# Helical minibinders against dephospho-CoA kinase

The target was dephospho-CoA kinase from Mycoplasmatota, the enzyme that catalyses the last step of coenzyme A synthesis.

Target sequence: MVAIIGEVASGKTFFVNQLKEMGYKVFISDEYVNFLYEKNDEIKNNFRKVFGDLVIQNNKISKEFLKQKIRENFEYIYTIEDMVFPHIFSHFKTQKYDFAEIPVLVSKNINFLTFFNKVINVVPSTEKLDLQRKKRNVDNSFFDALNNKNASFLAKNTLFMNIDIVNIYEYNHQNTELIKKFLIDNNILN

The starting binder had 63 residues, arranged as two helices joined by a loop.

Starting sequence: SLNEKLMELVLKFIDKVDELKKEYFDKGKKDGISEELVEMYRSEKKDLEDEFSEEVKEARKKN

Modelled complex:
Amino acid sequence: MVAIIGEVASGKTFFVNQLKEMGYKVFISDEYVNFLYEKNDEIKNNFRKVFGDLVIQNNKISKEFLKQKIRENFEYIYTIEDMVFPHIFSHFKTQKYDFAEIPVLVSKNINFLTFFNKVINVVPSTEKLDLQRKKRNVDNSFFDALNNKNASFLAKNTLFMNIDIVNIYEYNHQNTELIKKFLIDNNILN
Amino acid sequence: SLNEKLMELVLKFIDKVDELKKEYFDKGKKDGISEELVEMYRSEKKDLEDEFSEEVKEARKKN
């Protein structure tokens, strides 16, 4: 599989949606986590045990409730990851995708690198980064900085066994024809 | 092996960043959150990133 990583506001979602329009099978981590939060009884039961019954709203795990809990105690991020990431790992053992958008390649307890032979790092434009910073209040900027998974930084600095890392820039993914050219030029999926 | 050394360096970096996150979360709770606090965190994280990058370069030279 080919991993897709990138910072918040990098244009990663726009790029991934175009890959889906081109007919590729694409895993999107946030979509799968939303599915787990709605449909997976094991995860719901585990979250209820840790966070209490209020974590379940409308028969699904409330992301807004979790966001509030993380701001009260930052270490809840690690508790959530420990409950969720093993499900993603098991999913990749049985399901194959052309591309997988993921927030992290390696964490303390899990190594997703075994599933990938190439990594596409989506590089944000300087203009979009500046707009993002100006729109966020200082509290959101702080928690976004703490929530950064370092995937792009680690990818650039840790080429493991036959894993190629390529950057894609805004001018390479403005439309599906440009994306097709980028994929061909970088020998990504025939 | 190089891959084992690189993984060791990655896990070390993750640990150091996690400790930095905890330190700055506690500062934010105690003293309040400001733009200065965010920039101090980013600056210290940048130092950890530079240290990691040098360790990776050194590990690659030995191969």
């Amino acid at each position: 599989m080919v991993a897709i990583i990138g910072e918040v506001a990098s244009g990663k979602t726009f790029f991934v949606n175009q890959l889906k329009e081109m007919g590729y099978k694409v895993f999107i981590s946030d979509e799968y986590v939303n599915f787990l939060y709605e449909k997976n009884d094991e995860i719901k039961n585990n979250f209820r045990k840790v966070f209490g019954d209020l974590v379940i709203q409308n028969n699904k795990i409330s992301k807004e409730f979790l966001k509030q809990k993380i701001r009260e105690n930052f270490e809840y991020i690690y508790t959530i990851e420990d409950m969720v990431f093993p499900h993603i790992f098991s999913h990749f053992k049985t399901q194959k995708y052309d591309f997988a958008e993921i927030p992290v390649l390696v964490s303390k307890n899990i190594n997703f690198l075994t599933f990938f032979n190439k990594v596409i790092n989506v590089v944000p434009s300087t203009e979009k980064l500046d707009l993002q910073r100006k729109k966020r209040n200082v509290d959101n900027s702080f928690f976004d900085a703490l929530n950064n998974k370092n995937a792009s930084f680690l990818a650039k600095n840790t080429l493991f066994m036959n894993i190629d890392i390529v950057n894609i820039y805004e001018y390479n993914h403005q439309n599906t024809e440009l994306i097709k050219k980028f994929l061909i030029d970088n020998n990504i999926l025939n | 092996s190089l891959n084992e050394k690189l993984m060791e360096l990655v896990l070390k970096f993750i640990d150091k960043v996690d400790e930095l996150k905890k330190e700055y979360f506690d500062k934010g709770k105690k003293d309040g959150i400001s733009e200065e606090l965010v920039e101090m965190y980013r600056s210290e994280k940048k130092d950890l990133e530079d240290e990691f990058s040098e360790e990776v370069k050194e590990a690659r030279k030995k191969n």

The site comprised the target's helical surface around F74, Y78, F142, L146 and F153, together with loops carrying V106, N148 and F160. Binder residues here have numbers up to 63, and all higher numbers belong to the target. No binding was measured; every structure and effect described is a prediction. Each mutant was built from, and compared with, the best design so far, called the template.

## 1. N3Y/R60K

The N3Y/R60K mutant was predicted to bind about as well as the template. In helix 1, Y3 still lay against the target's M161 but lacked the hydrogen bond from N3 to its backbone. In helix 2, K60 only grazed the target, as R60 had. That hydrogen bond appeared dispensable, and the template was kept.

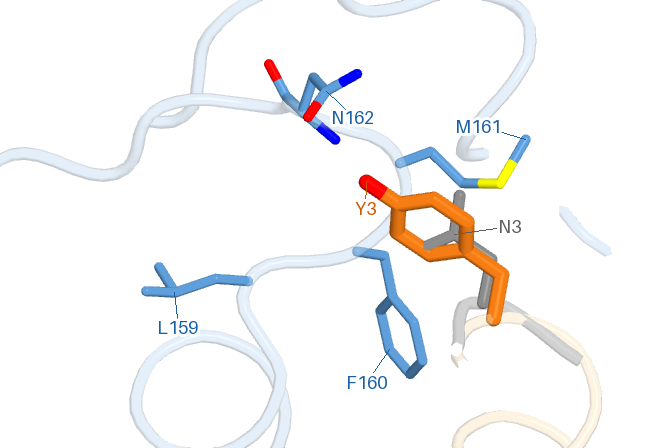
N3Y beside target residues L159 to N162, with the old side chain in gray, the new one in orange and the target in blue. These views use one predicted model apiece and draw its polar contacts as dashes; only those that persist from model to model count as bonds in the text.

## 2. V38I/Y41F

With V38I/Y41F, the template was again matched in predicted binding. In helix 2, the larger I38 kept the target's F142 and reached S141, while F41 covered A145 and L146 just as tyrosine had. These conservative swaps largely preserved the packing, and the template stood.

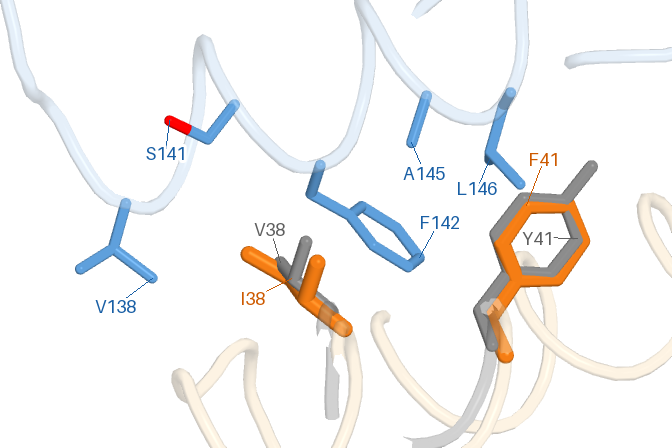
V38I/Y41F beside target residues V138, S141, F142, A145 and L146.

## 3. L37E/K45F

L37E/K45F showed greatly reduced binding in the prediction, with no reliable placement on the target. In the template's helix 2, L37 rested on the target's F142 and K45 hydrogen-bonded to N150. Either a charge against the aromatic ring or the loss of a hydrogen-bond donor could have been responsible. Both swaps were dropped.

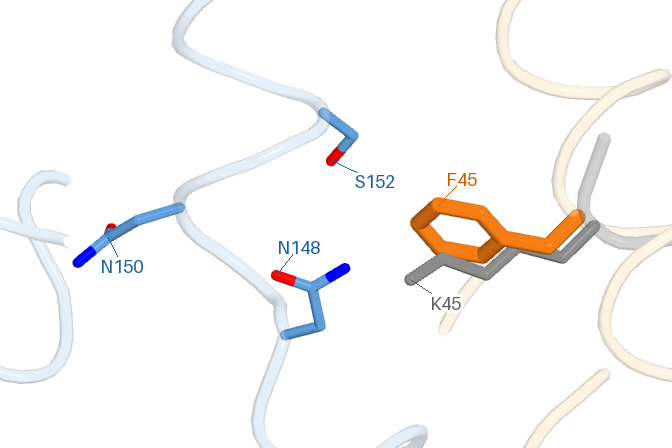
K45F beside target residues N148, N150 and S152.

## 4. F25Y/L37M

Under F25Y/L37M, the modelled interface became weaker. In helix 1, Y25 retained the phenylalanine's contacts and added hydrogen bonds to the target backbone from R71 to N73. However, M37 lost the leucine's hold on F142, and the binder's I14 lost S107 and L154. The new bonds apparently did not repay the lost packing, and the template stayed.

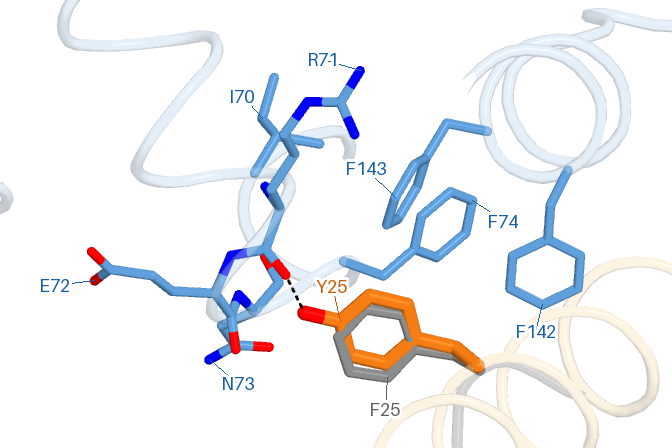
F25Y beside target residues I70 to F74, F142 and F143.

## 5. D18Y/R42D

For predicted binding, D18Y/R42D was beneficial. In helix 1, D18 had touched and hydrogen-bonded to the target's Y78. Y18 spread across F74, E75 and Y78 and hydrogen-bonded to E75, while the binder's K22 traded its E75 salt bridge for contact with F74. Position 42 in helix 2 remained marginal. A ring plausibly suited this aromatic patch, although neither swap was tested alone here. This mutant became the template.

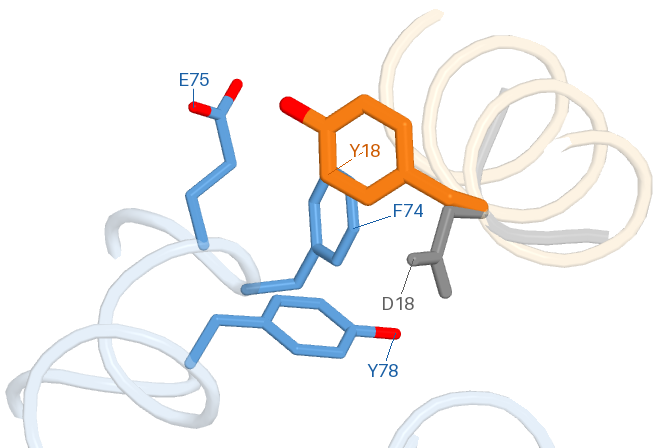
D18Y beside target residues F74, E75 and Y78.

## 6. L11E/K45L

L11E/K45L was predicted to bind far more weakly than the template. L11 in helix 1 had only brushed the target's S107 and K108, and K45 had brushed N148 and N150. Neither replacement made a lasting contact. Such small changes did not explain so large a loss, and the mutant was discarded.

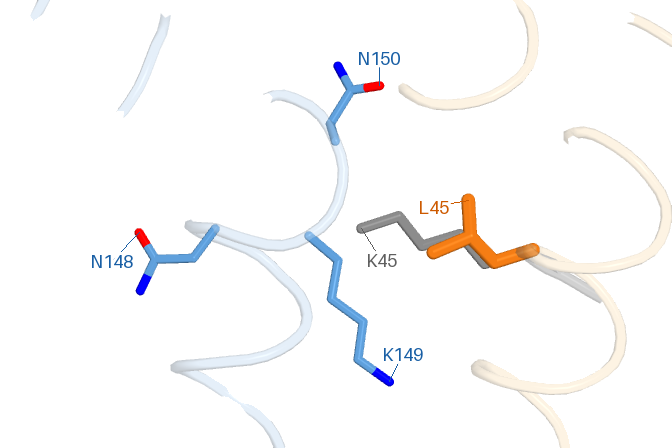
K45L beside target residues N148, K149 and N150.

## 7. K21Q

With K21Q, the template was outperformed in the prediction. Like the lysine, Q21 in helix 1 touched the target's F74 and L146 and hydrogen-bonded to Y78 and the L146 backbone. It lost the bond to the N148 backbone but added packing against Y78. A neutral amide may have been easier to bury among these residues than a charge. The swap was carried forward.

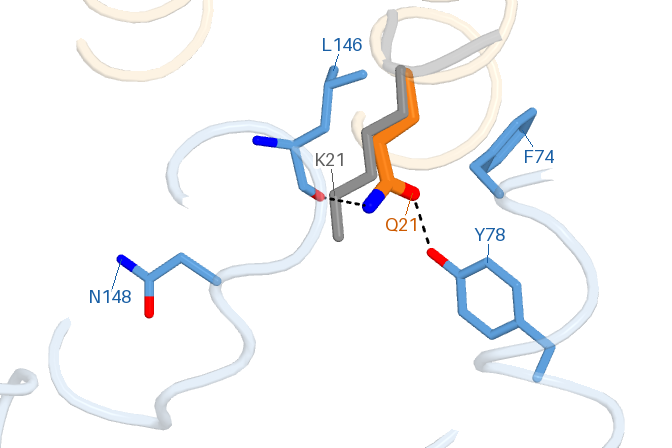
K21Q beside target residues F74, Y78, L146 and N148.

## 8. N3Q

The N3Q mutant showed reduced predicted binding. N3 had only skimmed the target's M161, and the longer Q3 skimmed F160 to N162 without gaining a firm hold. The binder's V56 also lost contact with N157. These shifts offered no clear explanation, and N3 was retained.

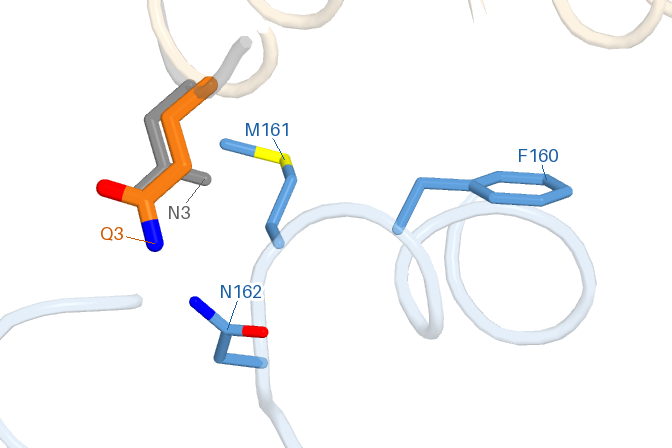
N3Q beside target residues F160, M161 and N162.

## 9. L6Y

Under L6Y, the computed interface weakened. In helix 1, Y6 kept the leucine's contact with the target's F160 and added L159. Helix 1 gained other contacts too, but helix 2 lost several, including the salt bridge from the binder's D50 to K156. The bulky ring may have altered how the binder sat, and L6 stayed.

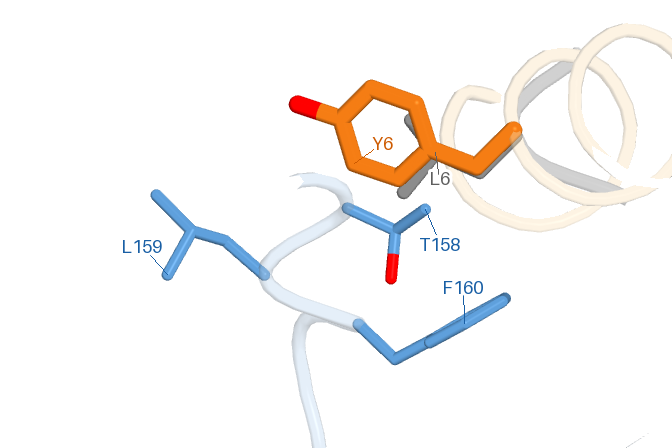
L6Y beside target residues T158, L159 and F160.

## 10. V10I/Y41F

V10I/Y41F was beneficial for modelled binding. In helix 1, I10 kept the valine's contacts with the target's V106 and F153 and extended to F160, which the binder's F52 and V56 now also met. F41 still covered A145 and L146. Since Y41F had been part of a neutral pair in mutant 2, fuller hydrophobic packing by I10 was the likelier cause, though it was not isolated. Both swaps entered the template.

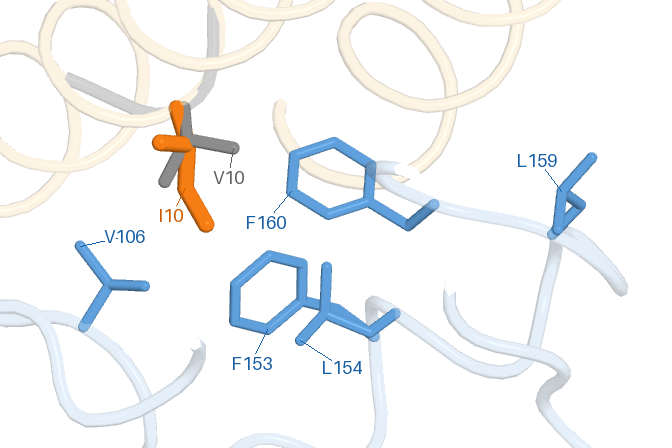
V10I beside target residues V106, F153, L154, L159 and F160.

## 11. D15T

The D15T mutant was predicted to bind less tightly than the template. D15 in helix 1 lay at the edge of the target's K108, with which it had formed a salt bridge in the starting design. T15 made no steady contact, and the binder's S53 lost its hydrogen bond to N157. Even a loose charge attraction may have helped, and D15 was kept.

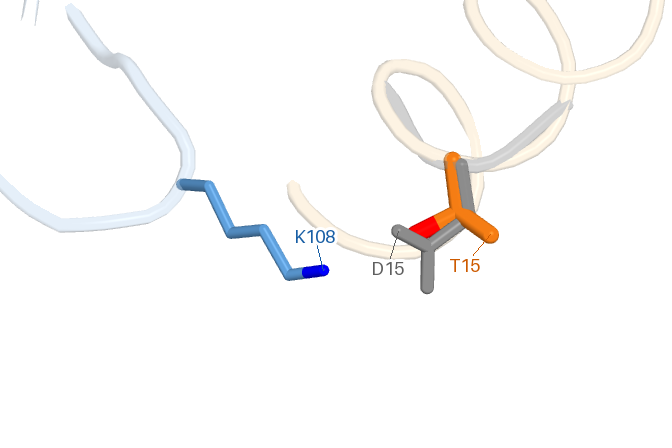
D15T beside target residue K108.

## 12. D15L/F25E

Against D15L/F25E, the template remained by far the better predicted binder, and the mutant found no dependable pose. Leucine removed the charge near the target's K108. Glutamate replaced a ring that had nestled against E72, N73, F74 and L146, presumably bringing an unwelcome charge to that patch. The two effects could not be separated.

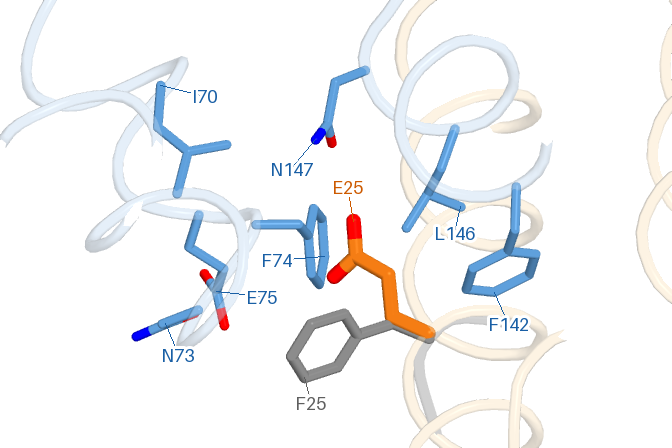
F25E, laid onto the template's pose, beside target residues I70, N73, F74, E75, F142, L146 and N147.

## 13. D42R

D42R showed essentially unchanged binding in the prediction. D42 had grazed the target's A145, whereas R42 lay against R133, close to a like charge. Added contact and repulsion may have cancelled, or the position may have mattered little. This reversal pointed to Y18 as the source of the gain in mutant 5. The template kept D42.

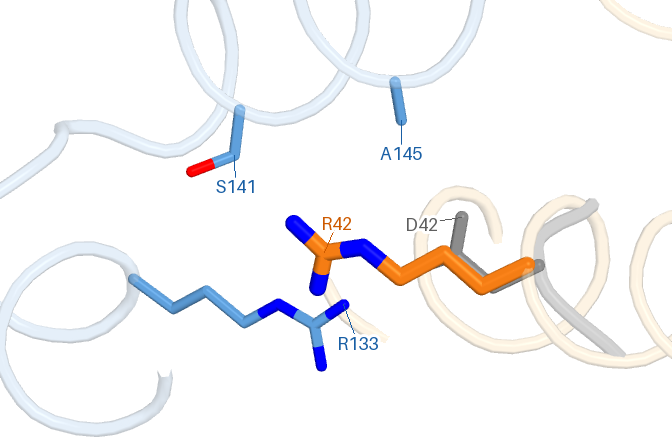
D42R beside target residues R133, S141 and A145.

## 14. F25P/E35T

Under F25P/E35T, the predicted interface became much weaker, and no convincing complex emerged. The swaps removed the ring that met the target's F74 and L146 and the helix 2 glutamate that rested on V138. Proline could also have distorted helix 1, since it lacks a backbone NH, but its share of the loss was unknown. Neither swap was adopted.

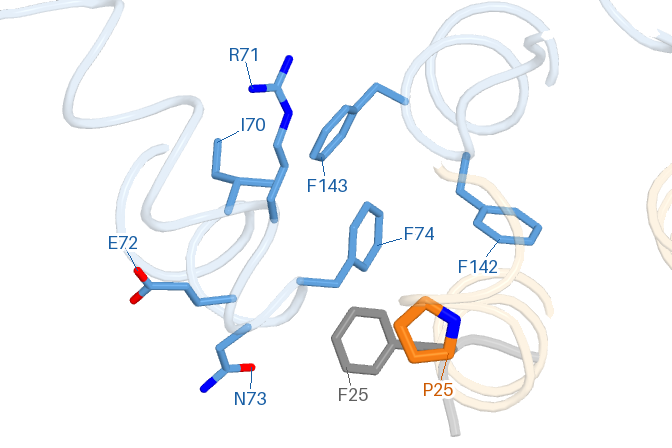
F25P beside target residues I70 to F74, F142 and F143.

## 15. L37F/K45F

L37F/K45F was strongly detrimental to predicted binding. F37 still met the target's F142, but F45 lost the lysine's hydrogen bond to the N148 backbone and found no lasting partner. As in mutants 3 and 6, a hydrophobic residue at 45 accompanied a large loss, suggesting that this spot favored a polar side chain. The template was unchanged.

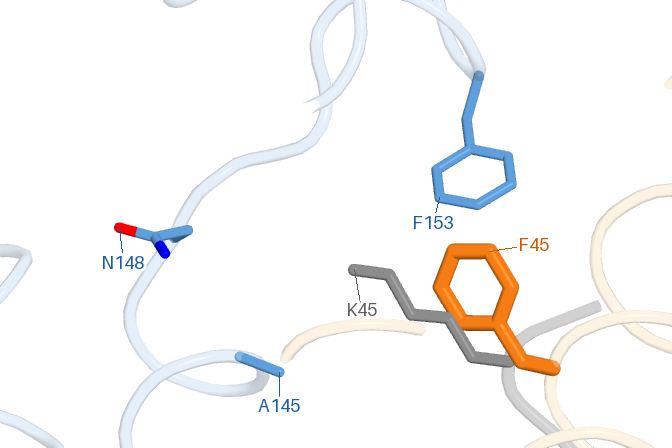
K45F beside target residues A145, N148 and F153.

## 16. Y24H/L37R

Y24H/L37R was predicted to bind much more weakly than the template and could not be placed with confidence. Y24 in helix 1 had only lightly touched the target's F142 and L146, while L37 lay against F142. Arginine, like glutamate before it, probably suited that nonpolar contact poorly, though H24 may have contributed. Both swaps were set aside.

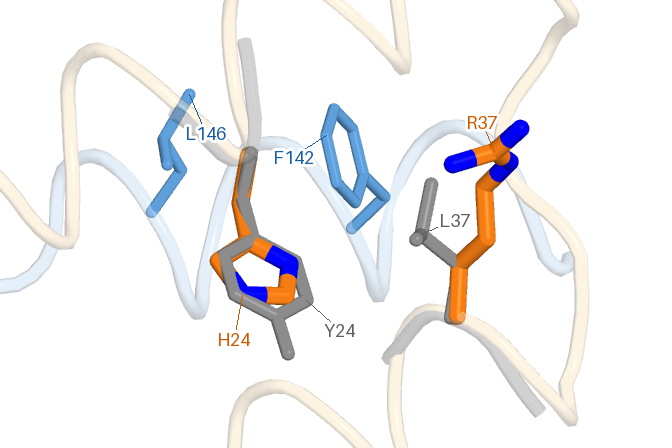
Y24H/L37R, laid onto the template's pose, beside target residues F142 and L146.

## 17. L6V/L37I

With L6V/L37I, the template stayed far ahead in predicted binding. The shorter V6 lost the leucine's contacts with the target's F160 and M161, and the binder's I10 lost F153, although I37 still reached F142. Lost packing probably mattered, and two β-branched residues may also have made the helices less stable.

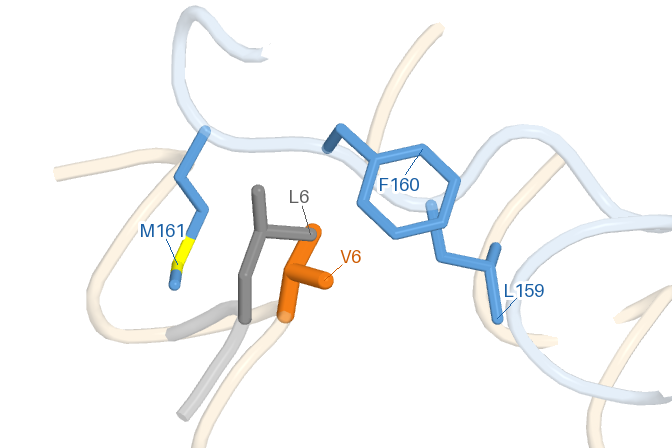
L6V beside target residues L159, F160 and M161.

## The resulting design and the target's preferences

The best design was mutant 10, which carried V10I/D18Y/K21Q/Y41F/R42D. It was predicted to bind far better than the starting design, with a confidently modelled interface.

Final sequence: SLNEKLMELILKFIDKVYELQKEYFDKGKKDGISEELVEMFDSEKKDLEDEFSEEVKEARKKN

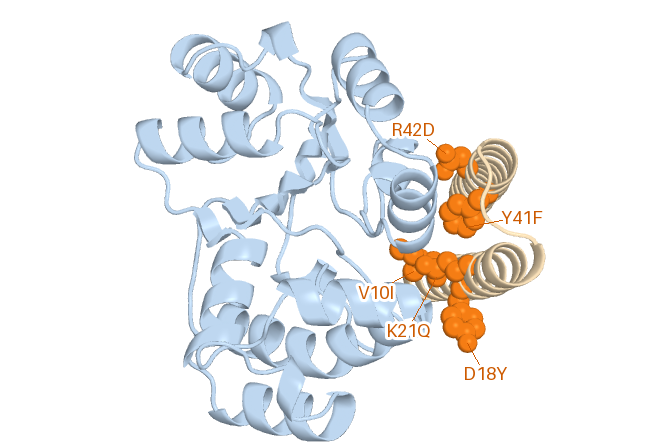
The final complex, with the target in pale blue, the binder in pale orange and the side chains that differ from the start as orange spheres.

The predictions favored well-fitted hydrophobic packing along the site. At one end, the binder's L6, I10, F52 and V56 gathered around the target's F160, with I10 also meeting V106 and F153. Leucine at 6 did better than the bulkier tyrosine and, in a paired swap, the shorter valine. Around the target's F74, Y78 and L146, the favored set was tyrosine at 18, a neutral amide at 21 and phenylalanine at 25. The binder's I33, L37 and V38 covered F142, with an aromatic residue at 41 over A145 and L146.

The predictions also favored keeping D15 near the target's K108 and K45 near N148, and preferred asparagine to glutamine at 3, while position 42 accepted either charge. They argued against charge at 25 or 37, proline at 25 and hydrophobic residues at 45. Every replacement of L37 accompanied a loss, but positions 25, 37 and 45 were only changed in paired swaps, so their individual roles remained inferences.